Target, the aminoacyl-tRNA synthetase class I anticodon-binding domain-containing protein from Gongylonema pulchrum: MDQLVLDAYGHKAIQSADVDNELVPEVMRRLQRFLPEGAAELLADPSYVKKVLDLFDRTDRKLSYLEQLTECDFKYYFLRPSSPAKLLAHFEADVVSNVLRSVIDCTEWSLDSLRNLAAGHGMKYAAVLQIIRLALIDSRNGPPVMELFQFFGKDECLKRFSELLVKLEQCEVSAAA

Starting minibinder: MSLFDGKSKEEVFRAFAKAYIKNGGDLKYYVKDLYIDDNDEPPTEKELEKVYEELKKIIKELR

Predicted structure:
Amino acid sequence: MDQLVLDAYGHKAIQSADVDNELVPEVMRRLQRFLPEGAAELLADPSYVKKVLDLFDRTDRKLSYLEQLTECDFKYYFLRPSSPAKLLAHFEADVVSNVLRSVIDCTEWSLDSLRNLAAGHGMKYAAVLQIIRLALIDSRNGPPVMELFQFFGKDECLKRFSELLVKLEQCEVSAAA
Amino acid sequence: MSLFDGKSKEEVFRAFAKAYIKNGGDLKYYVKDLYIDDNDEPPTEKELEKVYEELKKIIKELR
Repeated sequence: MDQLVLDAYGHKAIQSADVDNELVPEVMRRLQRFLPEGAAELLADPSYVKKVLDLFDRTDRKLSYLEQLTECDFKYYFLRPSSPAKLLAHFEADVVSNVLRSVIDCTEWSLDSLRNLAAGHGMKYAAVLQIIRLALIDSRNGPPVMELFQFFGKDECLKRFSELLVKLEQCEVSAAA
Repeated sequence: MSLFDGKSKEEVFRAFAKAYIKNGGDLKYYVKDLYIDDNDEPPTEKELEKVYEELKKIIKELR
């Protein structure tokens, strides 16, 4: 491969590169320098990195440069939410914990099951969806919950929910008066 | 409480259209999400089609 082409990882280089042998290793190498240590696990998984790259190939939006994946709208693919602060700005900690535990215990993650979950908690359906989105990507806005479930898969979602539950329990213990 | 309290209907639809353009996926899930945020209920098939066509128009305008 021409060294001049490899040195220019802009739009043209990304579109022409070998995804498995070129783009995936380059994302793993470059993004570790720009993302916090918490992103290291997912950046170290080549099949996951490829899954993220394939997502951008499905849309009209193509990557113009690899570091685009470190921007706040995209970094959540690699960086699991580390703080419940945005959740706690809108919801009580025990409410969030109870919802997330119920989601973890659901046998099927469908819009119908989430609507029933919300009714069982005496909560608005939209509020449950906001809690899940915040737990997965640390934002009230973003892709629909069903798209996030489909992209991340159950195991990754469960990891994000479980890690957040641990942090919520730590906040409840620290704030107990 | 809506994600978009204090925003016009057009601002909300544009925000959802921009999210779809950015992230891709199934536009019908974006429509359902938008409808649930506004109405706290899932849309009927007729309501889904109405919102779907409106959102498609805005997506085309943004391109």

All structures and binding effects here are computed, and only experiments could confirm them.

## Design 1

What is the expected binding outcome of G25->K with I36->M in the binder? Likely much weaker than the start. Binder G25 only grazes target E147, while I36, in helix 2, rests against target Y125, A126 and L129. The variant cannot be placed reliably, so the cost could lie in losing either a flexible loop glycine or a well-fitting branched side chain.

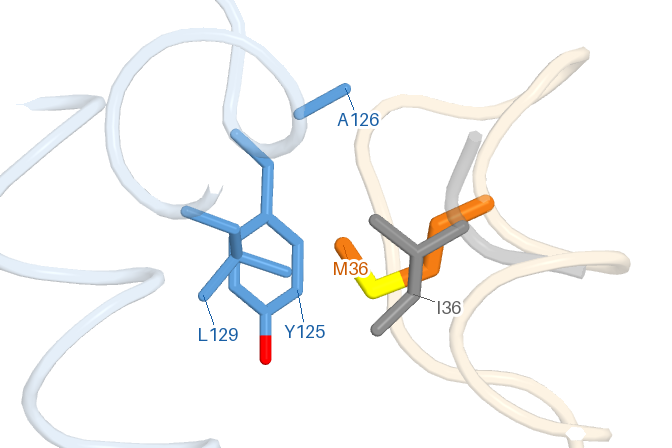
I36->M laid onto the earlier pose near target Y125, A126 and L129, with the old side chain gray, the new one orange and target residues blue. In every panel, a dashed line is a polar contact in that particular model; the description keeps to bonds found in a majority of the models.

## Design 2

Can I make D26->Q and D40->N without losing binding? No, predicted binding drops far below the start. Binder D26 hydrogen-bonds through its backbone to target E147, and binder D40 bonds to the backbone of target Y125 and A126. Aspartate often suits backbone NH groups, but no dependable structure emerges to show which replacement hurts.

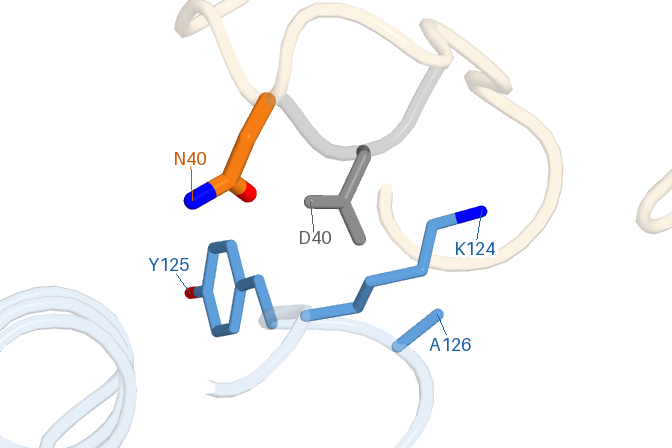
D40->N laid onto the earlier pose beside target K124, Y125 and A126.

## Design 3

Are L3->M, D26->E and E41->Y bad news for binding? Yes, modelled binding suffers badly, and the start remains the best design so far. Binder L3 lies against target Q130 and R140, and binder E41 forms a salt bridge with target R115. Tyrosine cannot keep that charge pair, a possible cause, though the new contacts are uncertain.

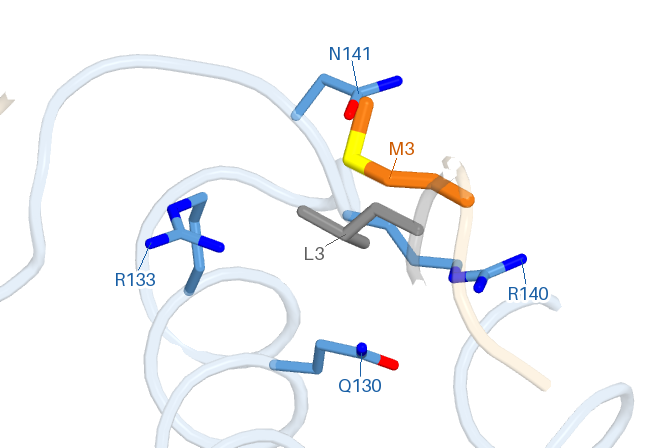
L3->M laid onto the earlier pose near target Q130 and R140.

## Design 4

Would D37->Q with P42->L disrupt binding? No, predicted binding improves on the start, and both replacements carry forward.

Binder D37 hardly reaches the target, whereas Q37 meets target A126 and hydrogen-bonds to target Q130. Binder L42 keeps proline's contacts with target R115 and Y125 and adds target L111. Elsewhere, binder D5 gains a salt bridge with target R140. Longer polar reach and extra hydrophobic contact may both help.

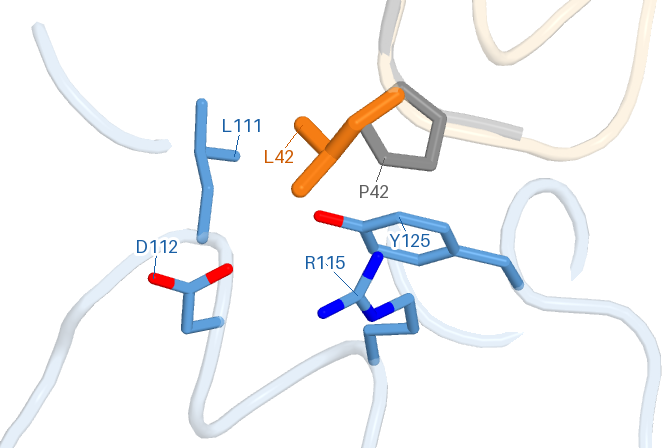
P42->L among target L111, D112, R115 and Y125.

## Design 5

Does the variant with N23->V and Y29->S hold the target more tightly? Seemingly yes: its computed binding beats design 4, making it the best design so far.

In helix 1, binder V23 gives up asparagine's hydrogen bond to target Y77, stays against target P143 and reaches the target's nonpolar L55 and F74. The smaller binder S29 still touches target P144 and E147 but loses M146. Binder F4, A15 and F16 also gain contacts, so the benefit may be spread across the interface.

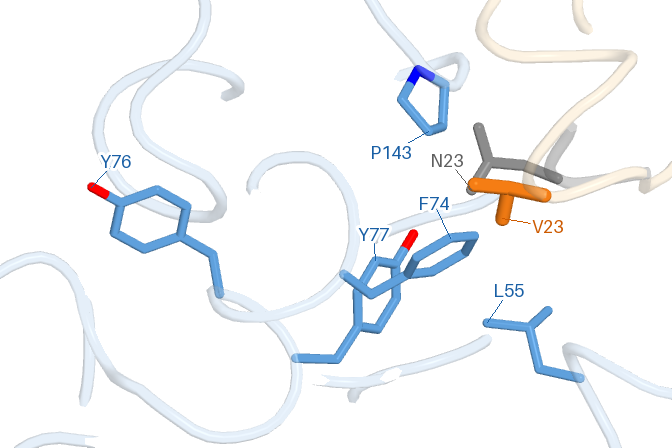
N23->V among target L55, F74, Y76, Y77 and P143.

## Design 6

Is binding diminished by K22->E, V23->N and D33->E? No, it is predicted to strengthen over design 5, and this becomes the best design so far.

Binder E22 trades lysine's salt bridge with target D73 for one with target R61 and leans on target F74, though D73 is now a nearby like charge. The restored binder N23 hydrogen-bonds to target Y76 and Y77. Binder E33 keeps the salt bridge to target R133 and the hydrogen bond to the target's V145 backbone, while also reaching target L129. Valine and asparagine at position 23 each arrive in an improved design, but alongside other replacements, so neither is shown to be superior.

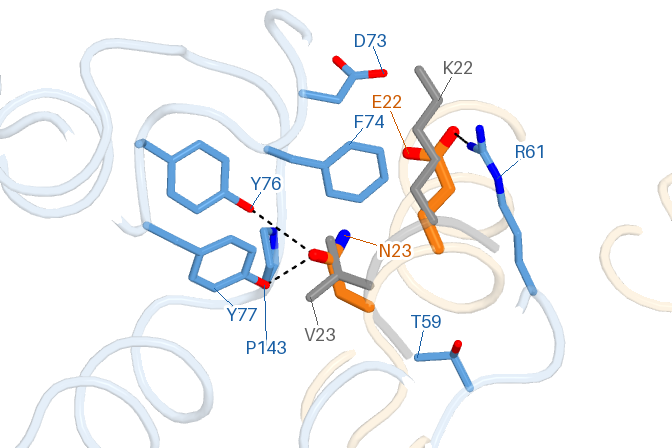
V23->N and K22->E near target R61, D73, F74, Y76 and Y77.

## Design 7

How should S2->R, L3->K and D26->S affect binding? It is likely impaired relative to design 6. Binder R2 touches target H90 in place of serine's backbone hydrogen bond to target R140, and binder K3 loses leucine's contacts with target Q130 and R140. Binder S26 preserves the backbone bond to target E147. This suggests trouble at the N-terminus, where positive charges may sit poorly near the target's arginine.

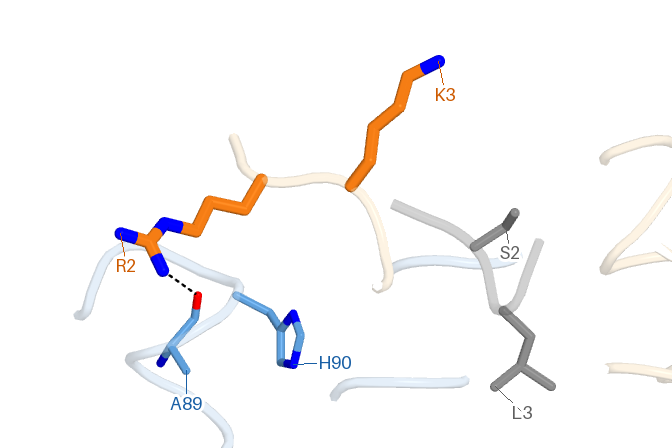
S2->R and L3->K near target A89 and H90, with the old binder laid onto the new pose.

## Design 8

Can I safely introduce F16->H, N23->D and Q37->F? No, binding is expected to fall well below design 6. Binder H16 loses phenylalanine's contact with target P144, and binder D23 loses the hydrogen bonds to target Y76 and Y77. Binder F37 still touches target A126 but no longer bonds to its backbone. Each position gives something up, so all may share the blame.

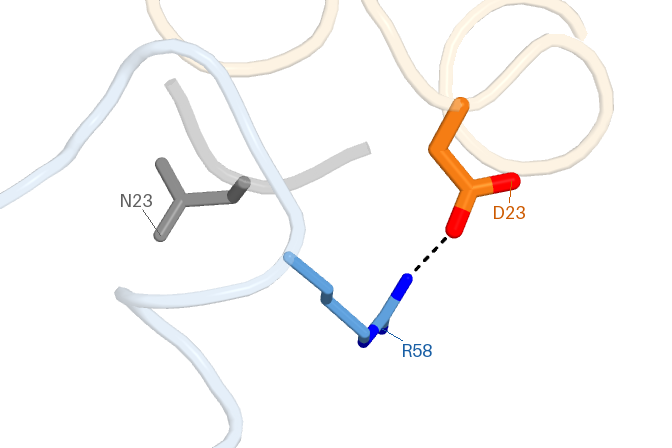
N23->D near target R58, with the old binder laid onto the new pose.

## Design 9

Do M1->Y and E33->M spell trouble? Yes, computed binding suffers greatly against design 6. Binder M1 nestles against target H90, F91 and R140, where a rigid ring might fit poorly. Methionine at binder position 33 has no charge to pair with target R133. Both explanations are tentative because the variant's placement is unresolved.

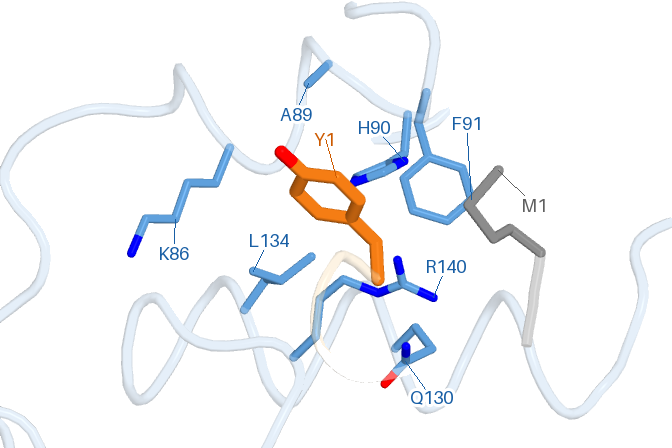
M1->Y laid onto the earlier pose near target H90, F91 and R140.

## Design 10

Would Y30->Q with E33->P disrupt binding? Yes, predicted binding is severely disrupted compared with design 6, and no trustworthy pose results. Binder Y30 covers target P143 and P144, a surface well suited to an aromatic ring. The replacements remove that ring and the acid facing target R133, and proline may also distort helix 2.

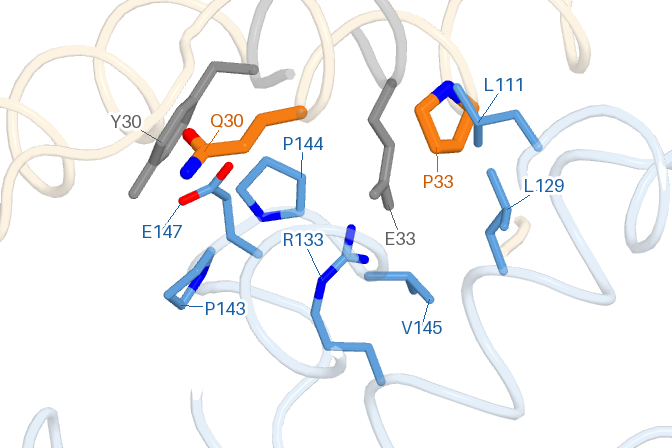
E33->P and Y30->Q laid onto the earlier pose near target R133, P143, P144 and V145.

## Design 11

Do I21->Y, E33->W and L42->M tighten the hold? Seemingly not: the modelled grip is far looser than in design 6. Binder I21 merely skirts target T59, D60 and R61, whereas binder E33 and L42 are well engaged. A bulky, neutral tryptophan facing target R133 is a plausible culprit, but the new contacts cannot be read with confidence.

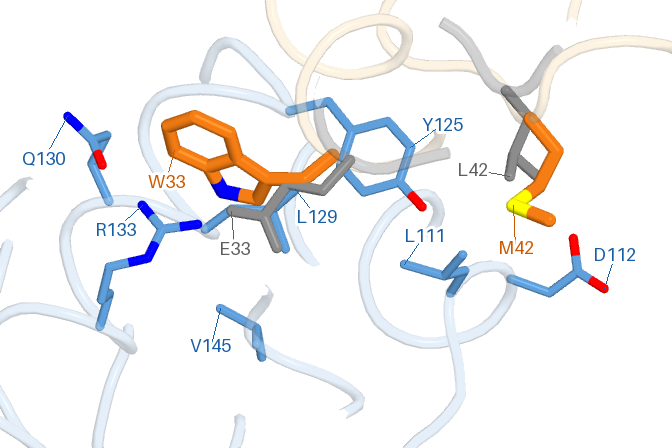
E33->W and L42->M laid onto the earlier pose near target L111, Y125, L129 and R133.

## Design 12

Is binding diminished by L3->V with E22->R? Yes, it is predicted to be weaker than in design 6. Binder V3 makes a backbone hydrogen bond to target R140 but lacks leucine's packing. Binder R22 pairs with target D73 while bringing positive charge close to target R61. Elsewhere, binder S2 loses its bond to target R140, and binder Q37 leaves target A126. Reduced packing and repulsion may outweigh the new bonds.

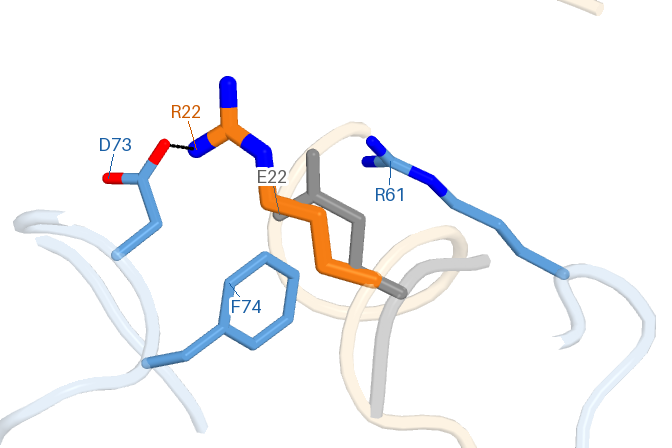
E22->R beside target R61, D73 and F74.

## Design 13

What should I expect from K18->N with E33->K? Binding is likely much poorer than in design 6. The replacements remove the charges behind the salt bridges from binder K18 to target D73 and from binder E33 to target R133. The new lysine might also repel that arginine, although the bound arrangement is uncertain.

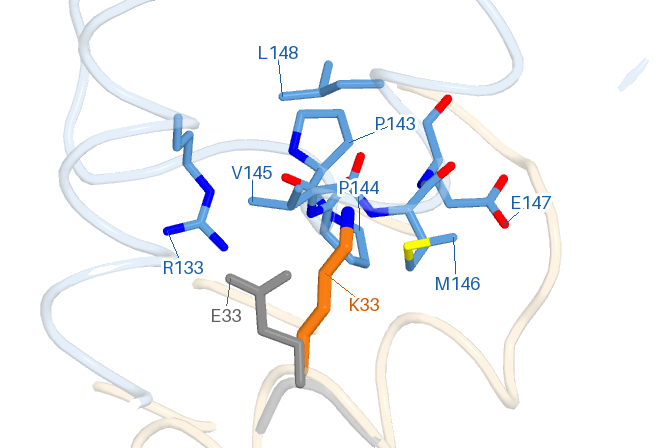
E33->K laid onto the earlier pose near target R133, P144, V145 and E147.

## Design 14

Can I order M1->Y with A19->R without worrying about binding? No, predicted binding drops steeply from design 6. Binder Y1 finds no lasting contact to replace methionine's. Binder A19 sits against target G142; arginine there bonds to that glycine's backbone and touches target N141, but approaches the positive target R133. Binder E22 also loses target R61 and F74, suggesting that helix 1 shifts.

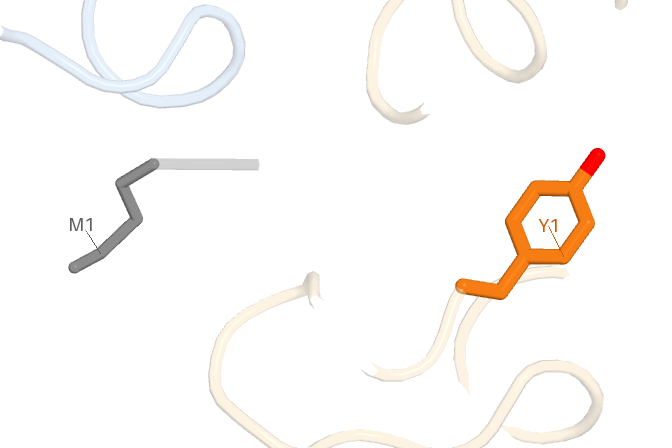
M1->Y with the old binder laid onto the new pose and no target residue close enough to draw.

## Design 15

Are S29->F and E33->D bad news? Yes, computed binding suffers heavily relative to design 6, with no reliable placement. Phenylalanine cannot supply serine's side-chain hydrogen bonding beside target E147, and the shorter aspartate may miss target L129. Yet the starting binder accommodates both an aromatic Y29 and D33, so the contacts do not explain so large a loss.

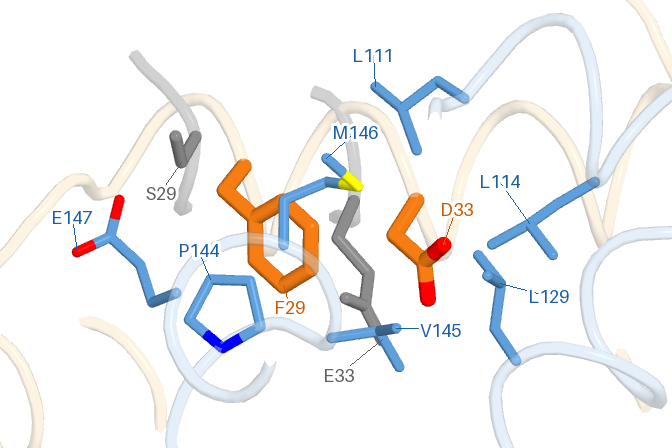
E33->D and S29->F laid onto the earlier pose near target L129, P144, V145 and E147.

## Design 16

Would L3->D, K32->P and E41->Q disrupt binding? Yes, the predicted loss against design 6 is large. Binder position 3 loses its nonpolar side chain, and glutamine cannot maintain the salt bridge to target R115. Binder K32 rests on target L111 from within helix 2, which proline may kink. Without a credible pose, these causes remain conjecture.

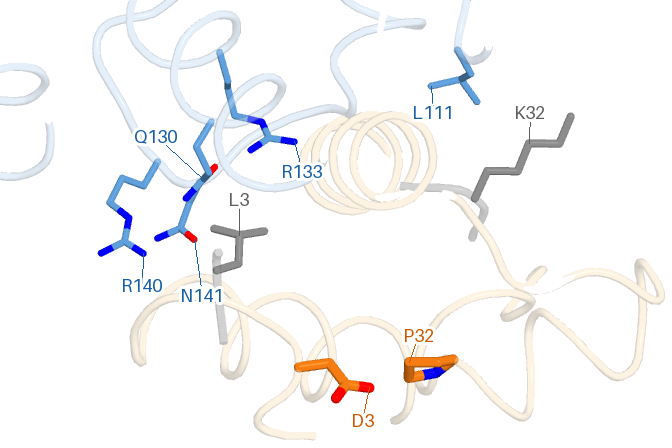
L3->D and K32->P laid onto the earlier pose near target L111, Q130 and R140.

## What this target wants

The best overall is design 6, predicted to bind far better than the start: MSLFDGKSKEEVFRAFAKAYIENGGDLKSYVKELYIQDNDELPTEKELEKVYEELKKIIKELR

It carries K22->E, Y29->S, D33->E, Q at position 37 from D37->Q, and P42->L, with N23 restored.

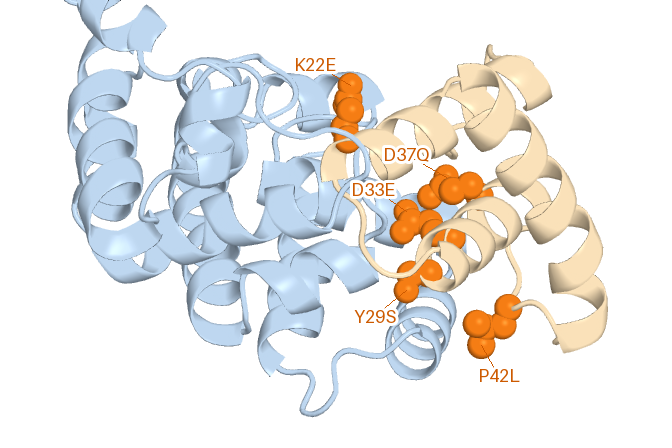
The final complex, with the target pale blue, the binder pale orange and side chains that differ from the start as orange spheres.

The predictions favor glutamate at binder position 33, where it reaches target R133, L129 and the V145 backbone. Around it, they favor aromatic binder F16 and Y30 over the target's P143 and P144 patch, and branched, nonpolar binder I36 and L42 against target L111 and Y125. At the N-terminus, binder M1 and L3 supply nonpolar contact around target R140.

The favored hydrogen bonds come from binder N23, S29, Q37 and D40, facing target Y76 and Y77, E147, and the backbone of Y125 and A126. Binder K18, E22 and E41 complement the charges of target D73, R61 and R115, respectively.

The predictions disfavor designs that remove the acid at binder position 33, put proline in helix 2, place tyrosine at position 1, or add positive charge near the target's arginines. Every design combines replacements, so these preferences are inferred from groups of changes.